Biochemist: Let's start with the target. It is TOM20, a mitochondrial import receptor subunit, here from Pezizomycotina and possibly only one domain of the protein. TOM20 sits on the mitochondrial outer membrane and recognises targeting signals on incoming proteins. The binder is a 78-residue miniprotein.
Target sequence: MERAVKEEAEAQGAMQREVIKKVVQQAKDEGFPTDLEDKESYFMSQVAQGEALTGEDPIEAALCFYKALKVYPQPKDLISIYDKTVPKEVLEILAEMVALDAGLKLGTFTGEGAPAESHGVE
Starting binder sequence: SEAFERFIDRILERFDPREALLAAYKLSQFPFAKELFKERLGDVVDELAADELEELIDEVTDNEEAKEEFREFIEELQ

In silico complex, binder last:
Amino acid sequence: MERAVKEEAEAQGAMQREVIKKVVQQAKDEGFPTDLEDKESYFMSQVAQGEALTGEDPIEAALCFYKALKVYPQPKDLISIYDKTVPKEVLEILAEMVALDAGLKLGTFTGEGAPAESHGVE
Amino acid sequence: SEAFERFIDRILERFDPREALLAAYKLSQFPFAKELFKERLGDVVDELAADELEELIDEVTDNEEAKEEFREFIEELQ
């Protein structure tokens, strides 16, 4: 029984990571708006959806916050706001999504973004 | 929408007045967000003393042009 609980937790974690990879790729395939007015509308819509989904579907909530992040001009500023306003469960999933997207260039948010940057000032 | 307004309200709930004003400035690069903050932050700005506002502006940036933009934003909230 105790071993089966551990195995179920590990399998659930692996499944979650695969779902996260899938939904992030789907969002990239759909694309993001490039026009400023469209970005504003998209940003507000995705933040609103993320807020609404936070208590219901943490992965979908994180995806919405990720999508808003993709169109925000200064992603690090938005992350600092999320860090204080988004529930921890959702924020951890969001961190995994950001780690999958090298184009976000957030530096140390995930710990994987730019390890040389901390010592590459030289 | 009501969900976006709740997100804005969560900022006001979780951030102290100085942090909330800074977050509002950052998000207000989008005009629709700016209008929502105008509805909500007037009382916060009125509660901060003038020297507290100047301290915040000085803390955020050394750039005089950016300081003036921040001051103009604050005036629009009042």
What does the site look like?

Structural biologist: It is mostly helical, with a greasy centre and a charged rim. On the target, Phe43, Met44, Val47, Ile81 and Tyr82 offer hydrophobic surface, and Tyr72 and Pro73 add a loop beside it. Around them lie acidic Glu40, Glu51 and Asp77, and basic Lys84. The binder covers this with its first two helices and the loops that follow them. Phe4, Phe7, Ile11, Leu27 and Phe30 supply the grease, while Arg10 pairs with Glu51, Glu19 with Lys84 and Lys26 with Asp77.

Biochemist: And how do we know what a substitution does?

Structural biologist: Only by calculation. The structures are modelled, and so is the verdict on whether binding gets stronger, gets weaker or stays put; nothing here is measured. Each mutant is compared with the parent, meaning the best design so far, which at first is the starting binder.

Biochemist: Take helix 2 of the binder, where Leu27 touches Tyr72 and Ile81 of the target, and Phe30 touches Glu40, Phe43 and Tyr72. What consequence do Leu27Ile and Phe30Pro together have for binding?

Structural biologist: Binding is predicted to become much weaker, so the parent stays. The model finds no placement it trusts for this mutant, which leaves no new contacts to read. A likely reason is that proline disfavours a helix and also removes the aromatic ring of Phe30. The two substitutions can't be separated.

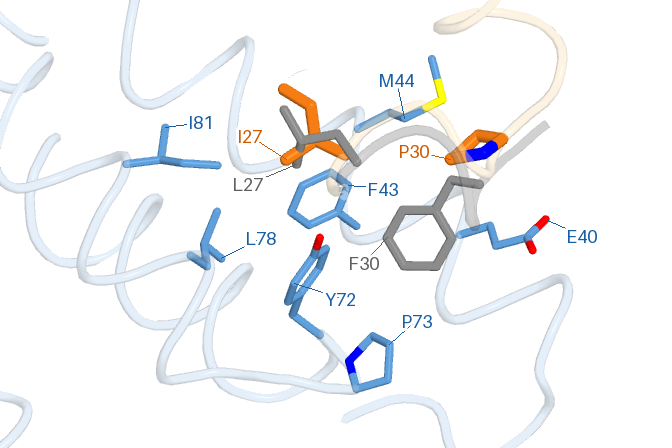
Close-up of Leu27Ile and Phe30Pro, with the old side chains in gray, the new ones in orange and target residues including Glu40, Phe43, Tyr72 and Ile81 in blue. Here and below, any dashes link polar atoms that lie close in one sampled model; some don't hold up in repeat predictions, and the text doesn't count them.

Biochemist: Now Arg10Lys in helix 1, facing Glu51 of the target, with Phe32Met in the loop after helix 2, beside Met44. Is this pair expected to increase the affinity of the binder?

Structural biologist: Yes, an increase is expected, and both substitutions carry forward into the parent. Lys10 keeps the salt bridge to Glu51, though it gives up Arg10's contact with Thr85. Met32 still touches Met44 and now reaches Glu40, to which its backbone also hydrogen-bonds. The extra contact around Glu40 may help, but the pair is only tested together.

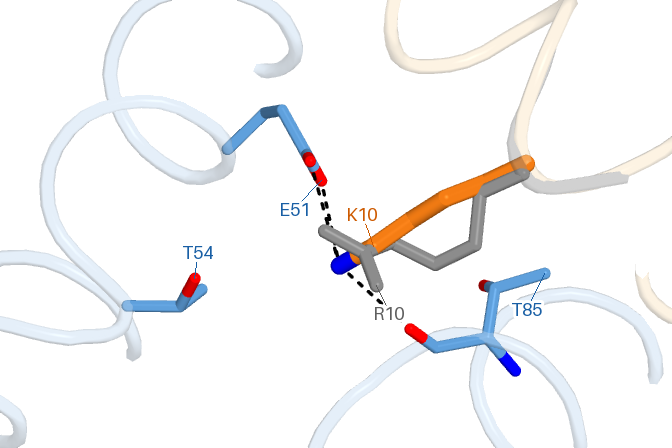
Close-up of Arg10Lys, with target residues Glu51, Thr54 and Thr85.

Biochemist: Next, Ala3Gly and Lys10Phe, both in helix 1. Ala3 rests on Ala48 of the target. Does this mutant still hold onto the target as well as before?

Structural biologist: No, it is predicted to hold on less well, and the parent is kept. Phe10 leans on Thr85 but loses the salt bridge to Glu51, and Gly3 has almost no contact left with Ala48. Nearby, Phe7 drops Tyr82, while Ile11 and Phe15 both drop Ile81. The simplest inference is that an uncharged ring can't replace lysine's attraction to Glu51, with the lost methyl at position 3 perhaps adding to the cost.

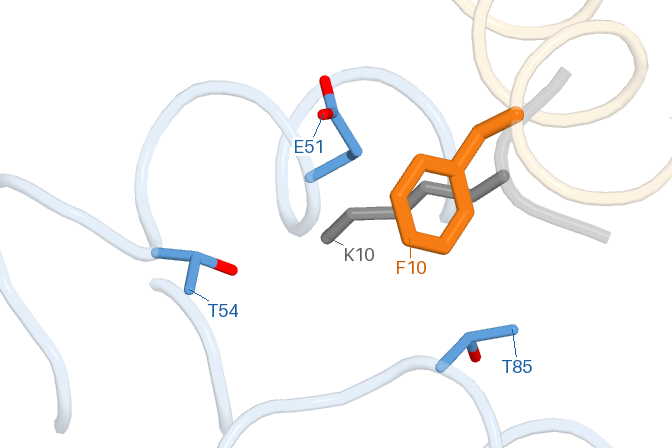
Close-up of Lys10Phe, with target residues Glu51, Thr54 and Thr85.

Biochemist: Then Lys10Leu, together with Gln29Asn in helix 2, where Gln29 lies against Pro73 of the target. Does the pair improve binding, or is it a liability?

Structural biologist: It's a predicted liability, and the parent doesn't change. Leu10 has no charge to offer Glu51 and makes only marginal contact with it and Thr85. Asn29, one carbon shorter than glutamine, skims Tyr72, Pro73 and Gln74 without settling on any of them. Losing the salt bridge probably matters, but the share due to Asn29 is unknown.

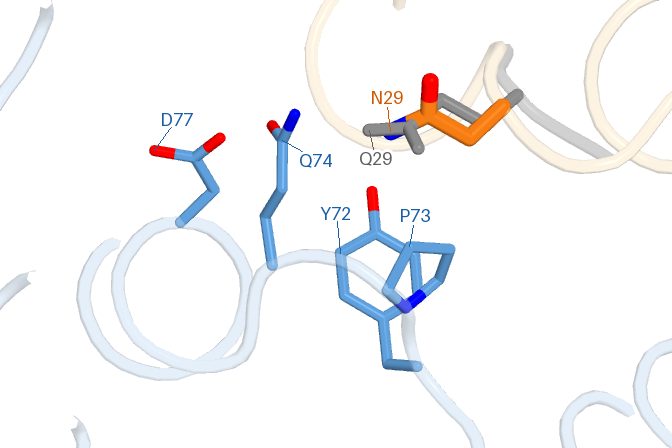
Close-up of Gln29Asn, with target residues Tyr72, Pro73, Gln74 and Asp77.

Biochemist: Consider Pro31Val, in the loop after helix 2 and close to Glu40 of the target, with Thr61Ser in a loop that has no steady contact with the target. What consequence does the pair have for binding?

Structural biologist: Binding is predicted to become stronger, and Val31 and Ser61 join the parent. Pro31 has only a marginal contact with Glu40, whereas Val31 sits against Phe43 and Met44. That puts a greasy side chain on a greasy patch, a plausible reason for the gain. Ser61 still touches nothing on the target, so its contribution can't be read from the contacts.

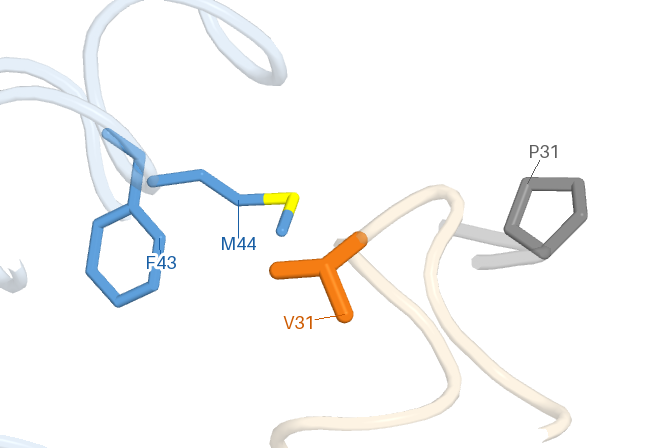
Close-up of Pro31Val, the old binder laid onto the new pose, with target residues Phe43 and Met44.

Biochemist: Back to helix 2, with Leu27Glu and Phe30Leu. In the parent, Leu27 now touches Phe43, Tyr72 and Ile81 of the target, and Phe30 spans Leu36 to Pro73. Is an increase in affinity expected?

Structural biologist: No; a large decrease is expected, and the parent stays. The model no longer settles on a reliable pose. Glu27 would place a negative charge among hydrophobic residues, which is the likelier problem, while Leu30 keeps the grease but loses the ring. The pair doesn't show how much each one costs.

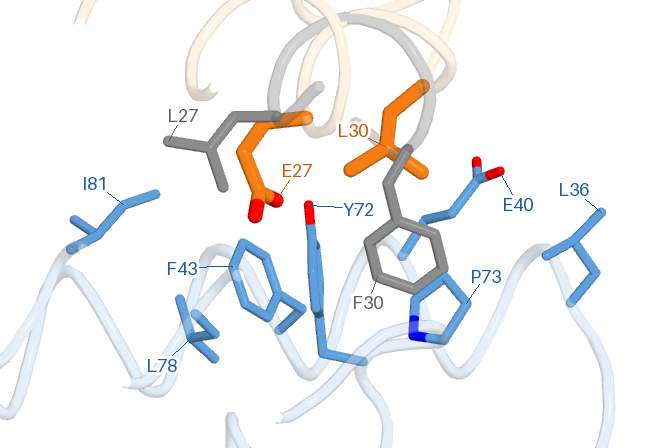
Close-up of Leu27Glu and Phe30Leu, the variant laid onto the earlier design's pose, with target residues including Glu40, Phe43, Tyr72 and Ile81.

Biochemist: What about Phe7Ser in helix 1 and Glu19Gly in helix 2? Phe7 contacts Val47, Ile81 and Tyr82 of the target, and Glu19 pairs with Lys84. Does the mutant still hold onto the target as well as before?

Structural biologist: No, far less well by prediction, so the parent is retained. Again there is no dependable pose. Serine is small and polar where phenylalanine fills a hydrophobic area, and glycine has no charge to pair with Lys84. Either loss could hurt, and they are not tested apart.

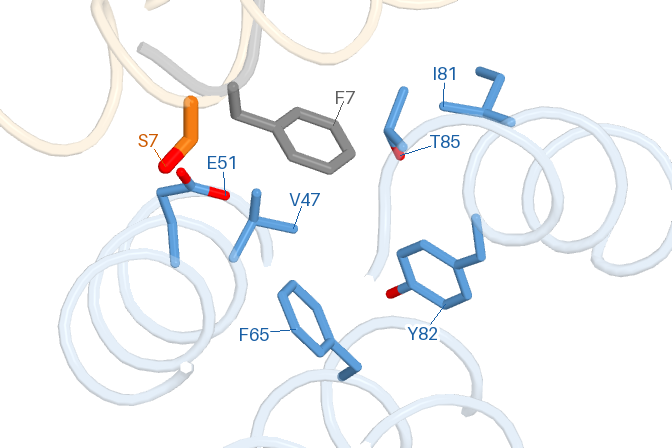
Close-up of Phe7Ser, the variant laid onto the earlier design's pose, with target residues including Val47, Glu51, Ile81 and Tyr82.

Biochemist: And Phe7Glu, alongside Ala23Ile in helix 2, where Ala23 touches Ile81 of the target? An improvement or a liability?

Structural biologist: It's a liability, and a large one in the predictions; the parent stands. This mutant has no trustworthy pose either. A charged Glu7 is a poor match for Val47 and Ile81, which is the simplest reading. Ile23 is bulkier than alanine and may crowd the interface, but that remains open.

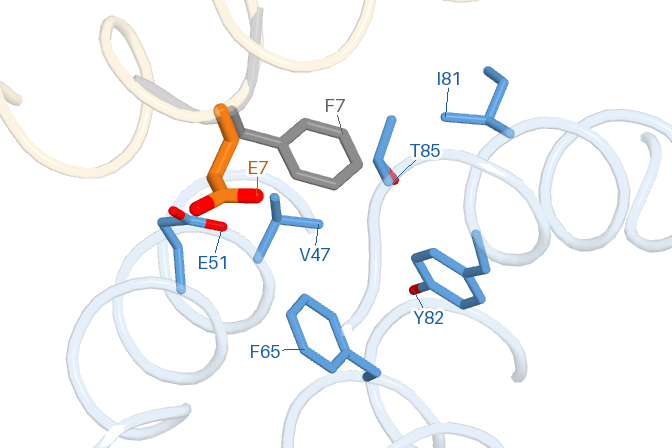
Close-up of Phe7Glu, the variant laid onto the earlier design's pose, with target residues including Val47, Glu51, Ile81 and Tyr82.

Biochemist: Try Lys26Ile in helix 2, opposite Asp77 of the target, with Val31Gly in the loop. What consequence do they have for binding?

Structural biologist: Binding is predicted to become much weaker, and the parent is unchanged. Ile26 touches Tyr72, Asp77 and Ile81, and its backbone hydrogen-bonds to Tyr72, but the salt bridge to Asp77 is gone. Gly31 has no side chain to set against Phe43 and only grazes Met44. Losing a charge pair and a greasy contact together fits the drop, without dividing the blame.

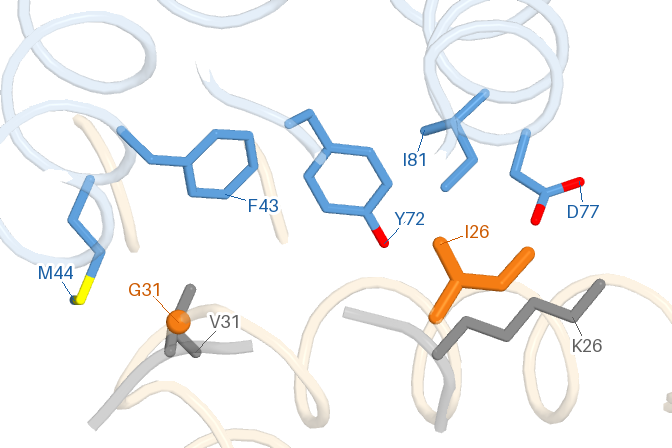
Close-up of Lys26Ile and Val31Gly, with target residues Phe43, Met44, Tyr72, Asp77 and Ile81.

Biochemist: Suppose position 31 goes larger instead: Val31Phe, with Arg14Lys in helix 1, where the Arg14 side chain hydrogen-bonds to the backbone of the target's Lys84. Is an increase in affinity expected?

Structural biologist: No; a large decrease is expected, and the parent holds its place. Phe31 keeps Phe43 and gains Glu40 but loses Met44. Lys14 rests against Lys84 without the hydrogen bond. The ring may simply be too big for this spot, yet these modest changes don't really explain so large a drop.

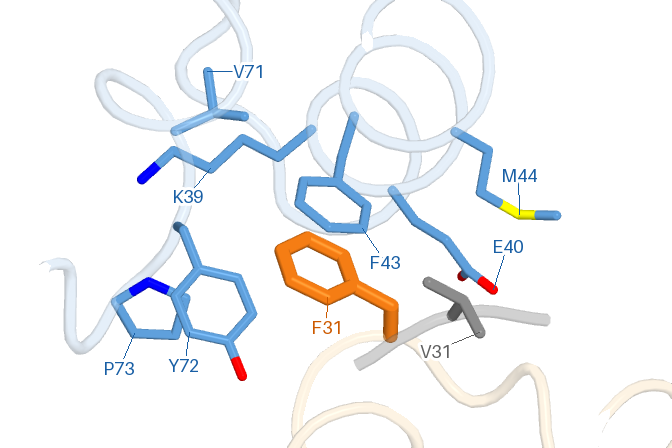
Close-up of Val31Phe, with target residues including Glu40, Phe43, Met44 and Tyr72.

Biochemist: Now three at once: Lys10Phe in helix 1, Phe15Tyr in the loop between helices 1 and 2, and Leu27Phe in helix 2. Phe15 touches Ile81 and Lys84 of the target. Does this mutant hold on as well as the parent?

Structural biologist: No, it is predicted to hold on far less well, and the parent remains. No pose is reliable enough to interpret. Phe10 again gives up the charge that pairs with Glu51, which probably contributes. Whether Tyr15 or the bulkier Phe27 does more harm can't be told from this mutant.

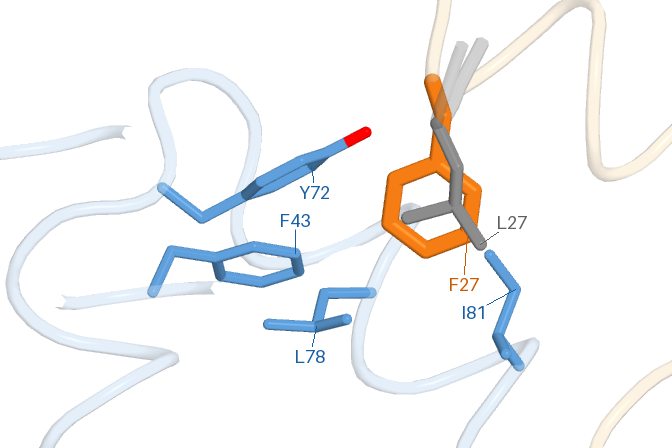
Close-up of Leu27Phe, with target residues Phe43, Tyr72, Leu78 and Ile81.

Biochemist: Another triple: Phe15Tyr, Lys26Arg and Met32Arg. The last puts a positive charge near Glu40 of the target. Does it improve binding, or is it a liability?

Structural biologist: It's a marked liability by prediction, so the parent stays. Some contacts do look better: the Tyr15 side chain hydrogen-bonds to the backbone of Ser80 and Ile81, and Arg32 forms a salt bridge with Glu40. But Arg26, though still positive, loses the salt bridge to Asp77 and barely reaches it. That loss may contribute, but the contacts don't account for the size of the drop.

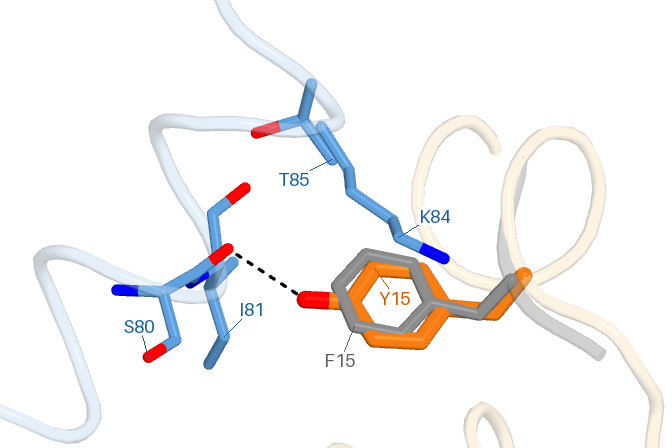
Close-up of Phe15Tyr, with target residues Ser80, Ile81, Lys84 and Thr85.

Biochemist: Here are three positions without steady target contacts: Leu12Val in helix 1, Asp16Pro in the loop after it, and Ala66Glu in helix 5. What consequence do they have for binding?

Structural biologist: Binding is predicted to become stronger, and Val12, Pro16 and Glu66 all enter the parent. The contacts offer little explanation. Pro16 just brushes Lys84, Val12 and Glu66 touch nothing on the target, and the Met32 backbone hydrogen bond to Glu40 is present again. Proline does stiffen a loop, which might help, but no single substitution can be credited.

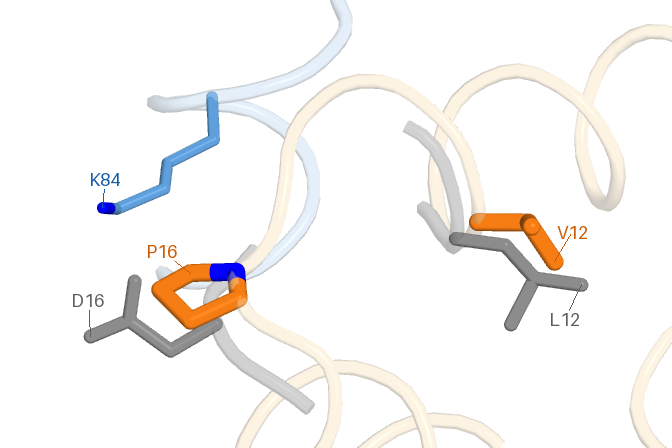
Close-up of Leu12Val and Asp16Pro, with target residue Lys84.

Biochemist: Gln29Arg in helix 2 and Ala33Phe in the following loop come next. Neither parent residue has a steady contact with the target now. Is the affinity expected to rise?

Structural biologist: No; it is expected to fall a long way, and the parent is kept. Oddly, contacts are gained: Phe33 reaches Met44, Phe7 adds Phe65 and Thr85, and the Lys10 side chain hydrogen-bonds to the backbone of Thr85. Arg29 touches nothing steadily. The contacts don't explain this result, a reminder that more of them need not mean a better design.

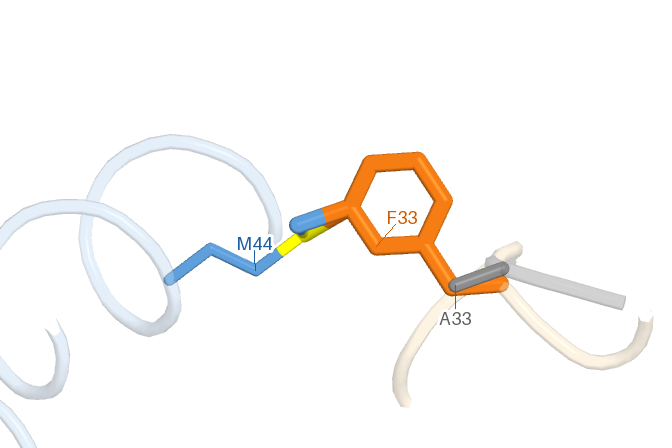
Close-up of Ala33Phe, with target residue Met44.

Biochemist: Ala3Gly again, this time with Tyr25Phe in helix 2. Ala3 now touches Ala48 and Glu51 of the target, while Tyr25 has no steady contact. Does the mutant hold on just as well?

Structural biologist: No, much less well according to the model, which finds no convincing pose; the parent is unchanged. Glycine loosens a helix and removes Ala3's small contact, so it may be part of the cause. Tyr25Phe removes only a hydroxyl, away from the target, and its effect is unclear.

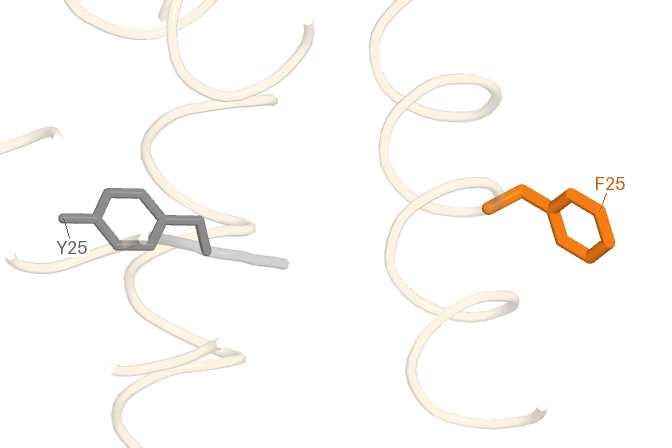
Close-up of Tyr25Phe, the variant laid onto the earlier design's pose, with no target residue close enough to be drawn.

Biochemist: Then Phe30Asp in helix 2 with Met32Tyr in the loop. Phe30 touches Lys39, Glu40, Phe43, Tyr72 and Pro73 of the target. Improvement or liability?

Structural biologist: A severe liability, by prediction, and the parent stays. The pose is again unreliable. Asp30 would swap a large ring for a small negative charge close to Glu40, which is also negative, so repulsion and lost grease are both plausible. Tyr32 may add to the damage, but that isn't isolated.

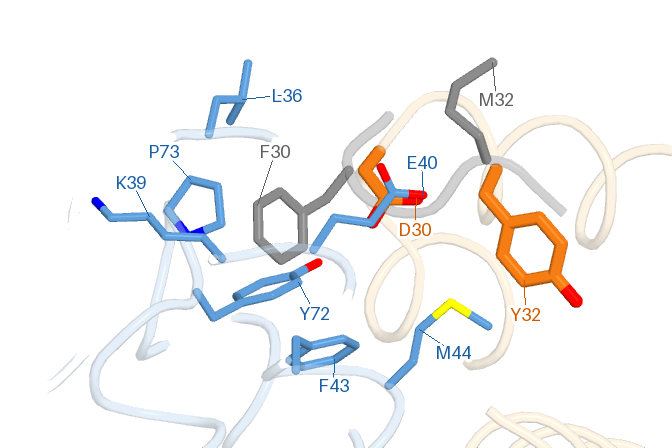
Close-up of Phe30Asp and Met32Tyr, the variant laid onto the earlier design's pose, with target residues including Lys39, Glu40, Phe43 and Tyr72.

Biochemist: And Ile11Ala with Arg14His, both in helix 1? Ile11 sits on Ile81 of the target, and Arg14 lies loosely near Lys84 and Thr85. What consequence do they have?

Structural biologist: Binding is predicted to become much weaker, so the parent is kept. Ala11 is too short to do more than graze Ile81, and His14 only skirts Lys84. Phe4 gains Phe43, but the salt bridge between Glu19 and Lys84 disappears. Less hydrophobic cover over Ile81 is the likeliest reason, though the two substitutions act together.

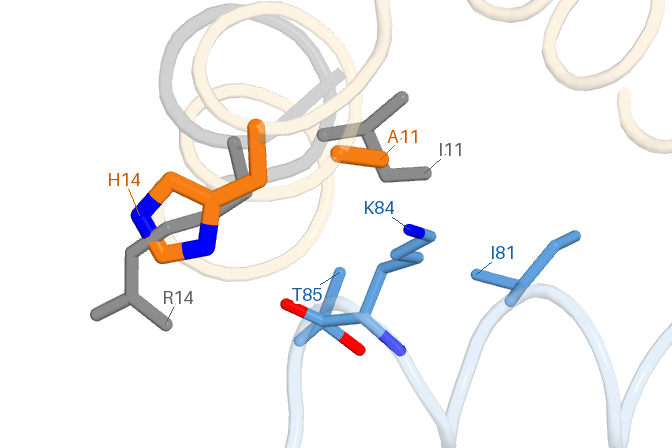
Close-up of Ile11Ala and Arg14His, with target residues Ile81, Lys84 and Thr85.

Biochemist: So which design comes out on top?

Structural biologist: The parent from the Leu12Val, Asp16Pro and Ala66Glu mutant. It also carries Arg10Lys, Pro31Val, Phe32Met and Thr61Ser. It is predicted to bind far better than the starting binder, and the model is confident of its interface, though real binding remains untested.
Final binder sequence: SEAFERFIDKIVERFPPREALLAAYKLSQFVMAKELFKERLGDVVDELAADELEELIDEVSDNEEEKEEFREFIEELQ

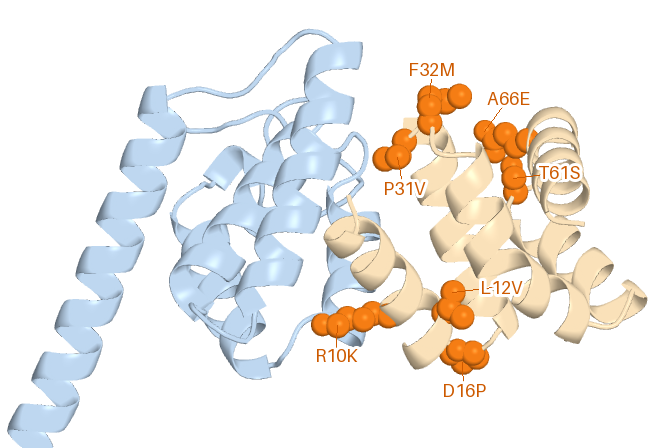
The whole final complex, target in pale blue and binder in pale orange, with the side chains that differ from the start as orange spheres.

Biochemist: What, then, does this target want from a binder?

Structural biologist: The predictions favor a greasy core framed by matched charges. Binder positions 7 and 30 seem to want phenylalanine, 27 leucine and 11 isoleucine, set against Phe43, Val47, Tyr72, Ile81 and Tyr82 of the target. Polar, charged or smaller replacements there all appear in weakened mutants, as do proline at 30 and phenylalanine at 27.

Around that core, position 10 wants a positive charge for Glu51. Lysine comes with a gain, while phenylalanine and leucine come with losses. Lysine at 26 suits Asp77 better than isoleucine or, apparently, arginine, and Glu19 is worth keeping for Lys84.

At the edge, fit seems to matter. Valine at 31 is favored over proline, glycine and phenylalanine, and methionine at 32 over phenylalanine, arginine and tyrosine. Alanine at 3 looks better than glycine, and phenylalanine at 15 safer than tyrosine. Avoid burying charge in the core, and don't trust added contacts alone, since the Ala33Phe mutant gains several and still fares badly. All of this is provisional, because every mutant carries at least two substitutions and none is tested alone.